A leucine sits in a loop among the many charged residues of this binding site. The target is a pentapeptide repeat-containing protein from a Terriglobia bacterium, possibly just one domain of it, and the binder is an 80-residue minibinder.

Target sequence: MADNEHFELLMRDVDAWNRWREEHPKEKPDLAYAVMRGANLTLANLSWAQLREADLVLANLRGADLRHADLSGANLIGARLMGVDLAHANICGADLSTAEDLTEEQLRETRGDAFTKLPDELHAPENWASKNPKRRSMPKND

Starting binder sequence: NKKKFSKKEEEELKKEIEERFKEIKEKAKKLSPWLQKRFEFIMKEGKKLSLEKQEEWADFLERMLKKRLERQKEREEEKQ

The predicted pose of the binder on its target:
């Protein structure tokens, strides 16, 4: 369950949240299962945050820092992700279908799996636990 | 409502966006170190996109820069 103090600070004022993150660099925010539908999280420092199974439907995450965040099972349907940094984030089982402005470059260093849902136009990076898609049909004897 | 640009129009748009990114970087020097790195990352990633998307990202960064500079000025006034 999300830490109520962390949740209230983030929802109250992202700029104050970011100042808190800069002043407390060793803290790992606990936002697991938090309900943040439609929240304005632009430029939020969510690096290292515990966001497991968080509800981020339609959240505005443009420019947010999600490096090393645990987003496993999170619902990001319709979230706006322009400029987001997902390096080393865990998005296994997360639902990013219909997310806006997500690029394949933003997925390159993520941890995802076969249950991660992506917008139709994007392909999962090769480093996920999926089959080896780059070798579709190597020549073999007939 | 996007249309194909001529080669000259593309070159002009690219130069305009490069100037906007330069100005954003310079003005962002007044922001906290973390925000400076955020802006730099976003501009770096934005340059990998189509010119249409780069323009959209520049618009976003300019709005956020203005808001953050206003918040910085307010904080400095509160410390007096």
């Amino acid at each position: 369950m999300a830490d109520n103090e962390h949740f209230e600070l983030l929802m109250r004022d992202v700029d104050a949240w970011n100042r808190w993150r800069e002043e407390h660099p060793k803290e790992k925010p606990d936002l697991a299962y938090a309900v943040m539908r439609g929240a304005n999280l632009t430029l939020a420092n969510l690096s290292w945050a515990q966001l497991r199974e968080a509800d981020l439907v339609l959240a505005n995450l443009r420019g947010a820092d999600l490096r090393h965040a645990d987003l496993s099972g999170a619902n990001l349907i319709g979230a706006r992700l322009m400029g987001v940094d997902l390096a080393h984030a865990n998005i296994c089982g997360a639902d990013l279908s219909t997310a806006e402005d997500l690029t394949e470059e933003q997925l390159r260093e993520t941890r995802g799996d076969a249950f991660t849902k992506l917008p139709d136009e994007l392909h999962a990076p090769e480093n996920w636990a999926s089959k080896n898609p780059k070798r579709r049909s190597m020549p073999k004897n007939d | 409502n996007k249309k194909k640009f001529s080669k000259k129009e593309e070159e002009e748009l690219k130069k305009e966006i490069e100037e906007r990114f330069k100005e954003i970087k310079e003005k962002a020097k007044k922001l906290s170190p973390w925000l400076q790195k955020r802006f730099e990352f976003i501009m770096k990633e934005g340059k990998k996109l189509s010119l249409e998307k780069q323009e959209e990202w520049a618009d976003f960064l300019e709005r956020m820069l203005k808001k953050r500079l206003e918040r910085q000025k307010e904080r400095e006034e509160e410390k007096q």

All structures and binding effects described here are computed, not measured at the bench. Each candidate carries mutations in the working design, the best binder so far, which is initially the starting sequence.

## Candidate 1: position 49

In the variant with L to S at position 49, predicted recognition of the target is poorer than in the working design. Neither side chain at this binder loop position keeps a stable contact with the target, yet the binder docks differently. The contacts do not explain the loss.

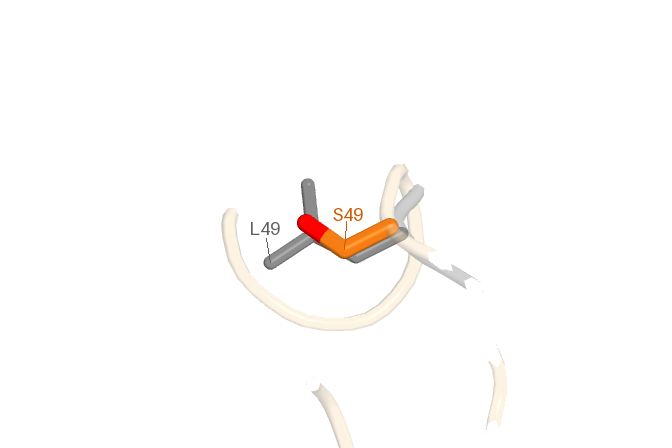
L to S at position 49, with the old binder laid onto the new pose, the old side chain gray and the new one orange; target residues, blue in these close-ups, are too distant to appear. Here and below, any dashes link polar atoms that lie close in one sampled model; some don't hold up in repeat predictions, and the text doesn't count them.

## Candidate 2: positions 57 and 75

In comparison to the working design, the binder carrying W to V at position 57 and R to Q at position 75 shows a large predicted loss of affinity. It cannot be docked reliably. In helix 3, W57 normally rests against target M82 and G83, while R75 lies against the like-charged target R19. Valine probably covers too little of the tryptophan's patch, though either mutation could contribute.

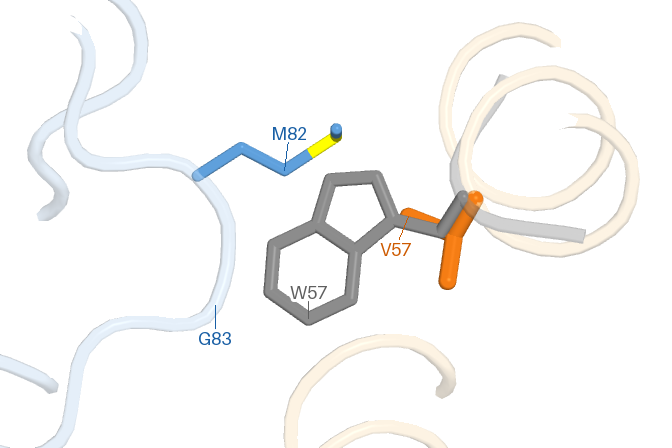
W to V at position 57, laid onto the earlier design's pose, with target M82 and G83.

## Candidate 3: positions 42 and 68

With I to S at position 42 and R to K at position 68, the modelled association with the target seems to deteriorate. I42, in helix 2, sits against target G63, whereas serine only grazes L43, G63 and G83. K68, in helix 3, preserves the salt bridge to target D15 and also reaches L43.

Elsewhere, binder L49 and W57 pick up target M82 and R62, respectively, but binder F60 leaves M82 and binder R38 loses its hydrogen bond to the target's G83 backbone. Since the salt bridge survives, the small, polar serine is the likelier cause.

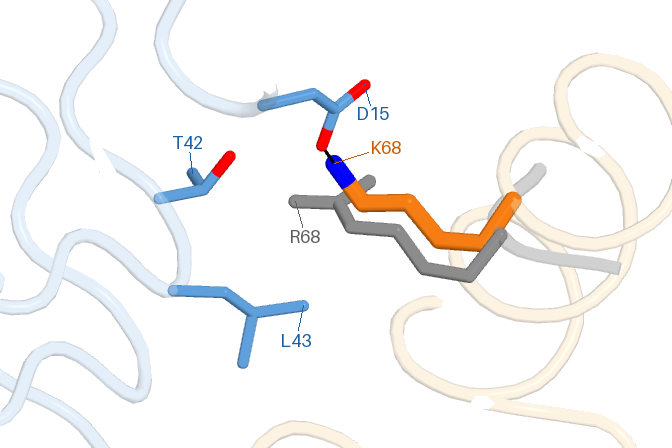
R to K at position 68, with target D15, T42 and L43.

## Candidate 4: positions 41 and 42

In the variant with F to L at position 41 and I to L at position 42, predicted recognition is much poorer than in the working design. No dependable binding mode emerges. The original helix 2 residues meet target D85 and G63, respectively. Both replacements are hydrophobic, so shape may matter at one or both positions.

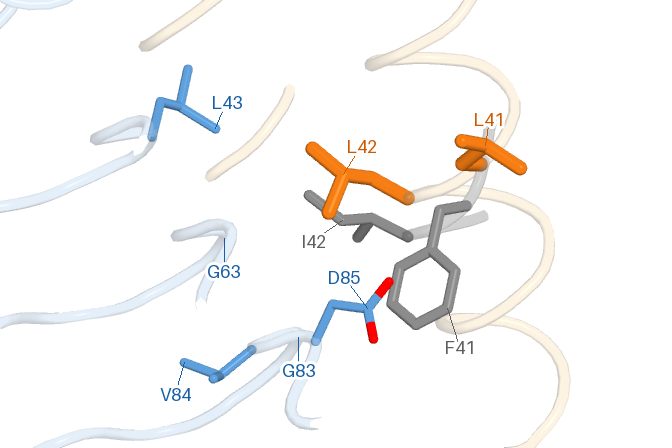
F to L at position 41 and I to L at position 42, with target L43, G63, G83, V84 and D85.

## Candidate 5: position 48

In comparison to the working design, the binder carrying K to G at position 48 shows essentially no change in predicted affinity. Glycine gives up the salt bridge from helix 2 to target E105. That pair apparently adds little, as is common when water competes for both charges. The working design keeps K48.

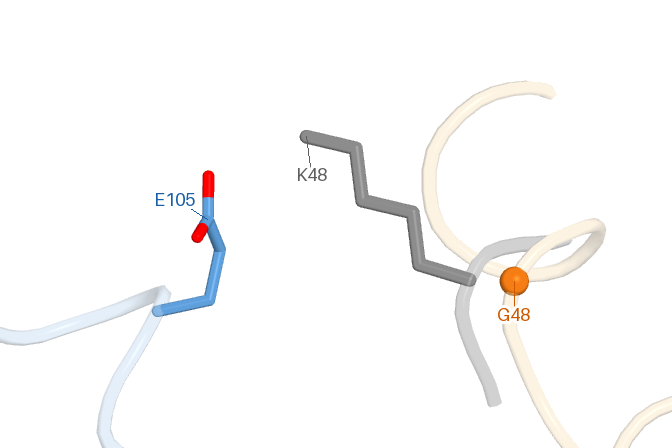
K to G at position 48, with target E105.

## Candidate 6: positions 48 and 68

With K to N at position 48 and R to L at position 68, the computed association seems to hold. The salt bridges to target E105 and D15 both disappear, and L68 merely brushes D15 and L43. Binder E45 no longer sits near the like-charged E105, which may offset some cost. Neither bridge looks essential, and neither mutation is kept.

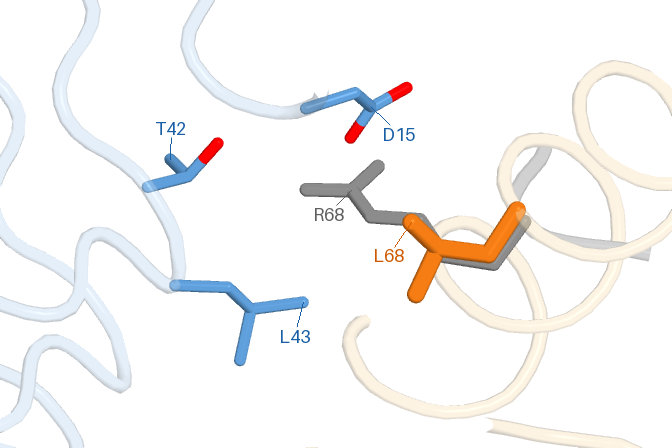
R to L at position 68, with target D15, T42 and L43.

## Candidate 7: position 34

In the variant with W to Y at position 34, predicted recognition is greatly improved over the working design. The tryptophan, in helix 2, lies against target N18, E22, A44, N45 and D65. Tyrosine keeps most of this packing and adds hydrogen bonds to the target backbone at L43, A44 and N45, while its own backbone bonds to target E22. Binder S32 loses its bond to E22, and binder F60 gains contact with target L43.

The likely advantage is a ring tipped with a hydroxyl, which can both donate and accept hydrogen bonds along the target loop. This candidate becomes the working design.

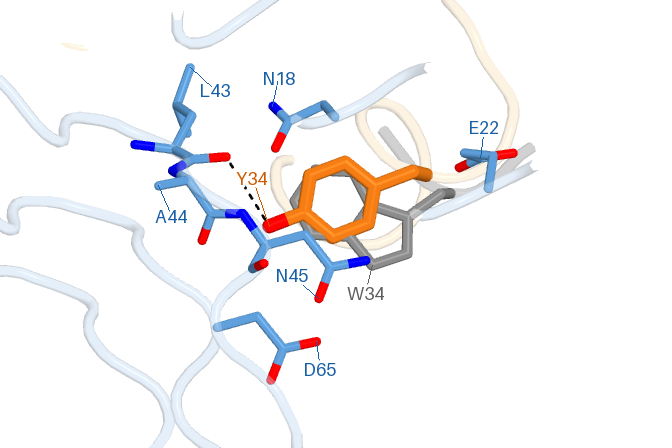
W to Y at position 34, with target N18, E22, L43, A44, N45 and D65.

## Candidate 8: position 71

In comparison to the working design, the binder carrying R to L at position 71 shows a predicted loss of affinity. Leucine still touches target D15 from helix 3 but cannot replace the arginine's salt bridge. This acidic spot appears to favor a positive partner at position 71.

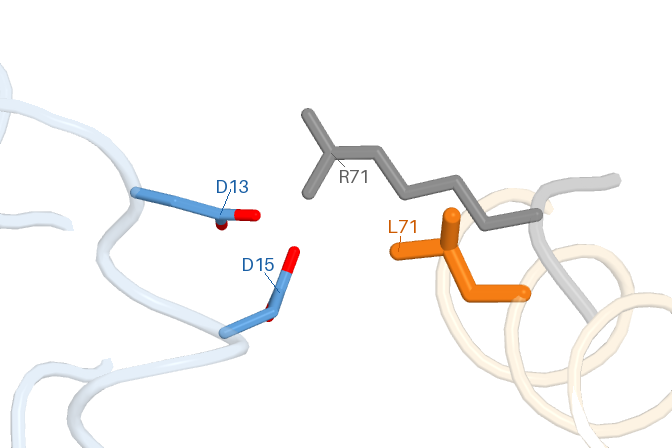
R to L at position 71, with target D13 and D15.

## Candidate 9: positions 42 and 57

With I to F at position 42 and W to F at position 57, the modelled association seems to deteriorate sharply. The binder's placement becomes uncertain. In the working design, I42 covers target G63 and G83, and W57 covers M82 and G83. Glycines let a partner approach the backbone closely, so enlarging one side chain and shrinking the other may spoil a snug fit.

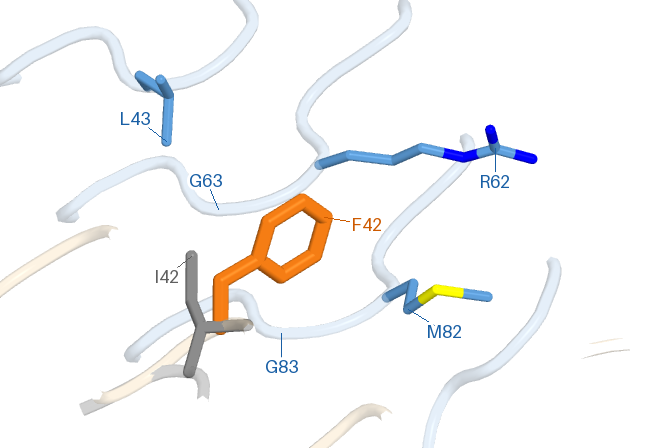
I to F at position 42, with target L43, R62, G63, M82 and G83.

## Candidate 10: position 64

In the variant with M to Q at position 64, predicted recognition is far poorer than in the working design. No reliable complex is found. M64 extends from helix 3 onto target L43. Glutamine is similar in length but ends in a polar amide, which suggests that the leucine needs a nonpolar partner.

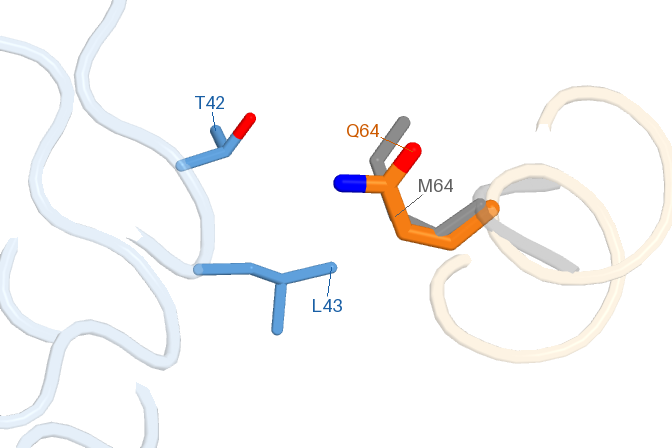
M to Q at position 64, laid onto the earlier design's pose, with target T42 and L43.

## Candidate 11: position 34

In comparison to the working design, the binder carrying Y to K at position 34 shows a large predicted loss of affinity. Its docking is unresolved. Although target E22 and D65 offer negative charge nearby, a flexible lysine probably cannot reproduce the tyrosine's ring packing and its bonds to the L43 to N45 backbone.

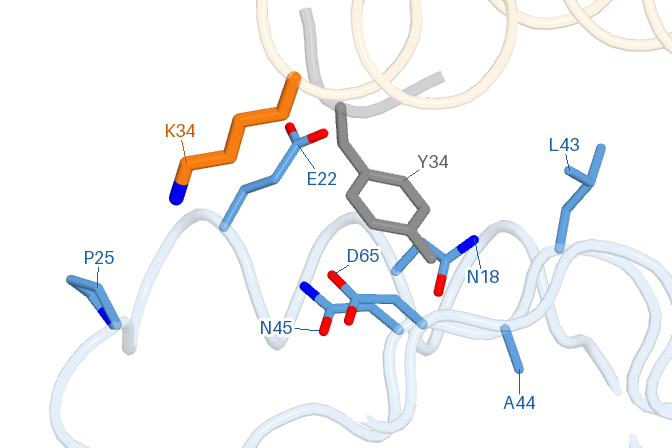
Y to K at position 34, with target N18, E22, L43, A44, N45 and D65.

## Candidate 12: positions 2 and 57

With K to N at position 2 and W to F at position 57, the computed association seems to deteriorate severely. No orientation on the target is convincing. K2, in a loop, has no lasting target contact, so suspicion falls on the smaller ring over target M82 and G83, although that mutation is not tested alone.

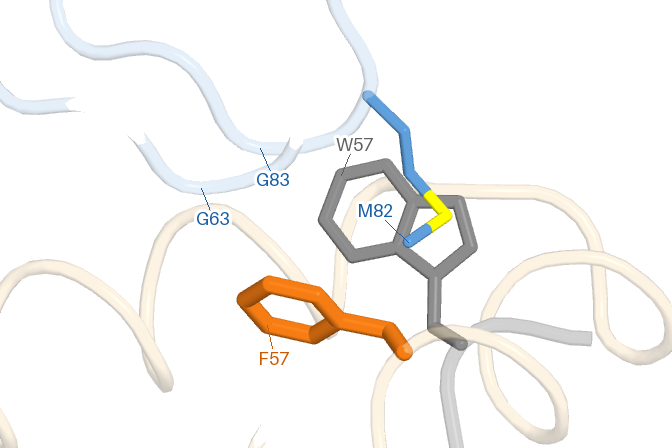
W to F at position 57, with target G63, M82 and G83.

## Candidate 13: position 34

In the variant with Y to R at position 34, predicted recognition is much poorer than in the working design. The complex is poorly defined. Arginine has a flat end group and donates hydrogen bonds, but like lysine it appears unable to stand in for an aromatic ring among target N18, N45 and D65.

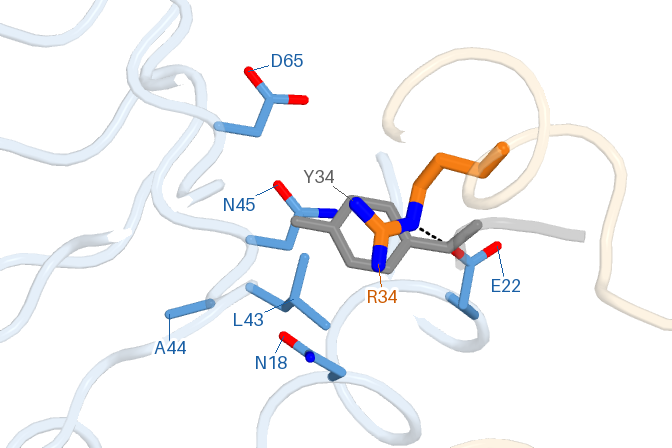
Y to R at position 34, with target N18, E22, L43, A44, N45 and D65.

## Candidate 14: positions 49 and 64

In comparison to the working design, the binder carrying L to R at position 49 and M to Q at position 64 shows a steep drop in predicted affinity. It finds no settled position. L49 has no stable target contact to lose, and replacing the methionine against target L43 is already this costly alone, so little can be inferred about R49.

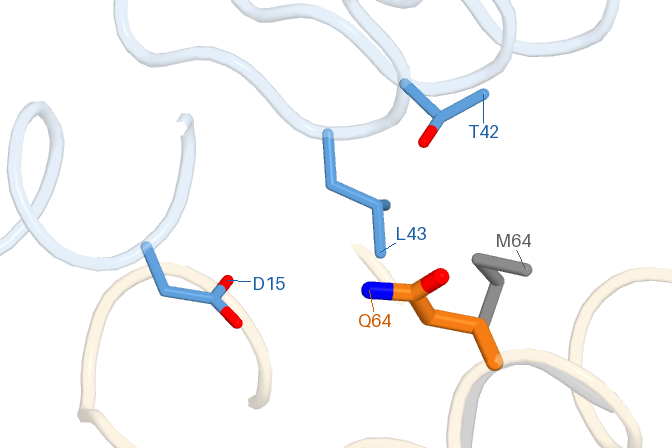
M to Q at position 64, laid onto the earlier design's pose, with target D15, T42 and L43.

## Candidate 15: position 53

With K to H at position 53, the modelled association seems to deteriorate greatly. K53, in helix 3, forms a salt bridge with target D101. Histidine, shorter and mostly neutral, makes no lasting target contact, and binder F60 also leaves target L43. The bridge may help hold the helix in place.

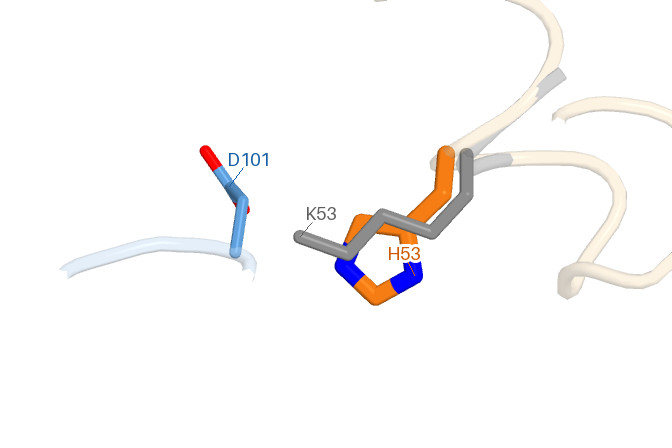
K to H at position 53, with target D101.

## Candidate 16: positions 41 and 68

In the variant with F to N at position 41 and R to H at position 68, predicted recognition is about equal to that of the working design. N41 loses the phenylalanine's contact with target D85, and H68 trades the salt bridge with target D15 for a hydrogen bond. Binder K37 comes near the like-charged target R67. Both mutated positions appear somewhat tolerant, but the working design stays unchanged.

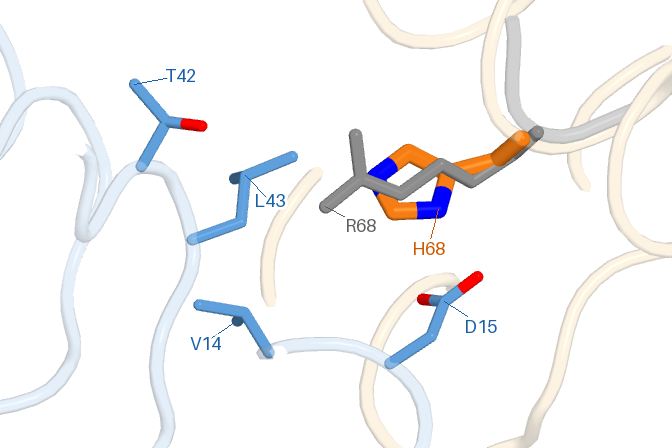
R to H at position 68, with target V14, D15, T42 and L43.

## Candidate 17: positions 42 and 75

In comparison to the working design, the binder carrying I to M at position 42 and R to K at position 75 shows a large predicted loss of affinity. M42 still covers target G63 and G83 and adds L43, while K75 remains near the like-charged target R19. Binder S32 regains its bond to target E22, and binder F60 loses target L43. These modest shifts do not account for so large a drop.

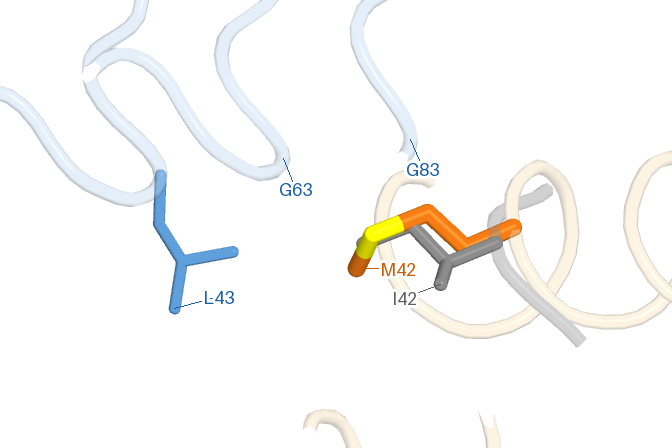
I to M at position 42, with target L43, G63 and G83.

## Candidate 18: positions 41 and 49

With F to H at position 41 and L to R at position 49, the computed association seems to improve. Histidine keeps a ring against target D85 and adds a hydrogen bond to the backbone of target V84. R49 lightly contacts target D101 and T103, where leucine had no stable partner. Binder F60 loses target L43, so that contact is evidently dispensable.

Both the new bond and the positive charge near an aspartate could help, and their effects cannot be separated. Both mutations enter the working design.

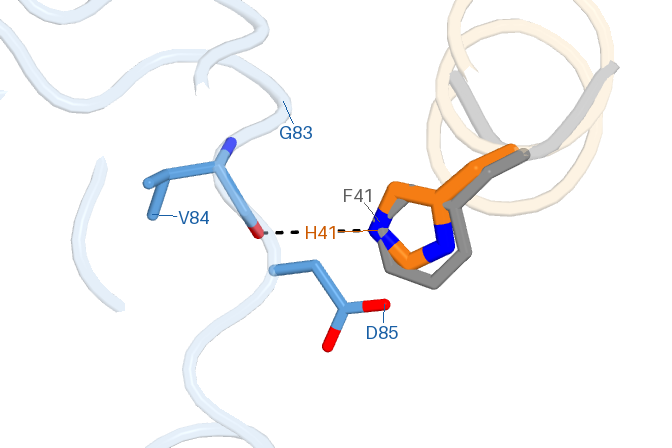
F to H at position 41, with target G83, V84 and D85.

## The resulting design

The best design overall carries W to Y at position 34, F to H at position 41 and L to R at position 49. It is predicted to bind far better than the starting binder, with a confidently modelled interface.

Final binder sequence: NKKKFSKKEEEELKKEIEERFKEIKEKAKKLSPYLQKRFEHIMKEGKKRSLEKQEEWADFLERMLKKRLERQKEREEEKQ

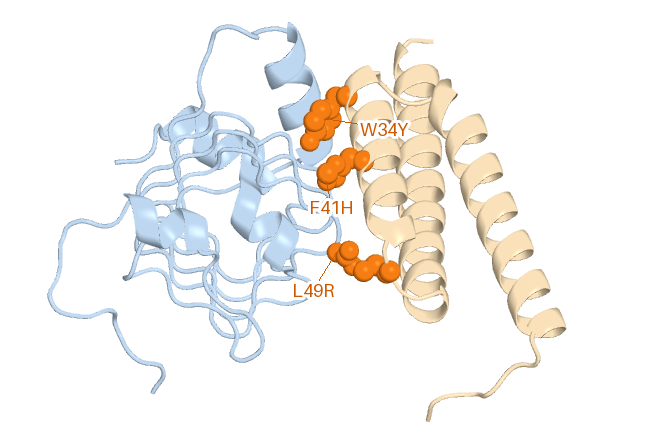
The whole final complex, with the target pale blue, the binder pale orange and the side chains that differ from the start as orange spheres.

## What the target wants

The predictions favor tyrosine at binder position 34, with its ring among target N18, N45 and D65 and hydrogen bonds to the L43 to N45 backbone. They also favor nonpolar methionine at position 64 against target L43. Binder I42 and W57, over target G63, M82 and G83, look worth preserving: every candidate replacing either fares worse, although each carries a second mutation.

The favored charge pairs are binder K53 with target D101 and binder R71 with target D15, joined by D13 in the final model. Binder positions 48 and 68 appear more forgiving. Histidine at 41 and arginine at 49 are favored as a pair, bringing polar groups to the target's V84 backbone and D101.

The predictions argue against lysine or arginine at binder position 34, glutamine at 64, histidine at 53, leucine at 71 and serine at 49. They also discourage changing side-chain shape over the target's glycines, even when the replacement is hydrophobic.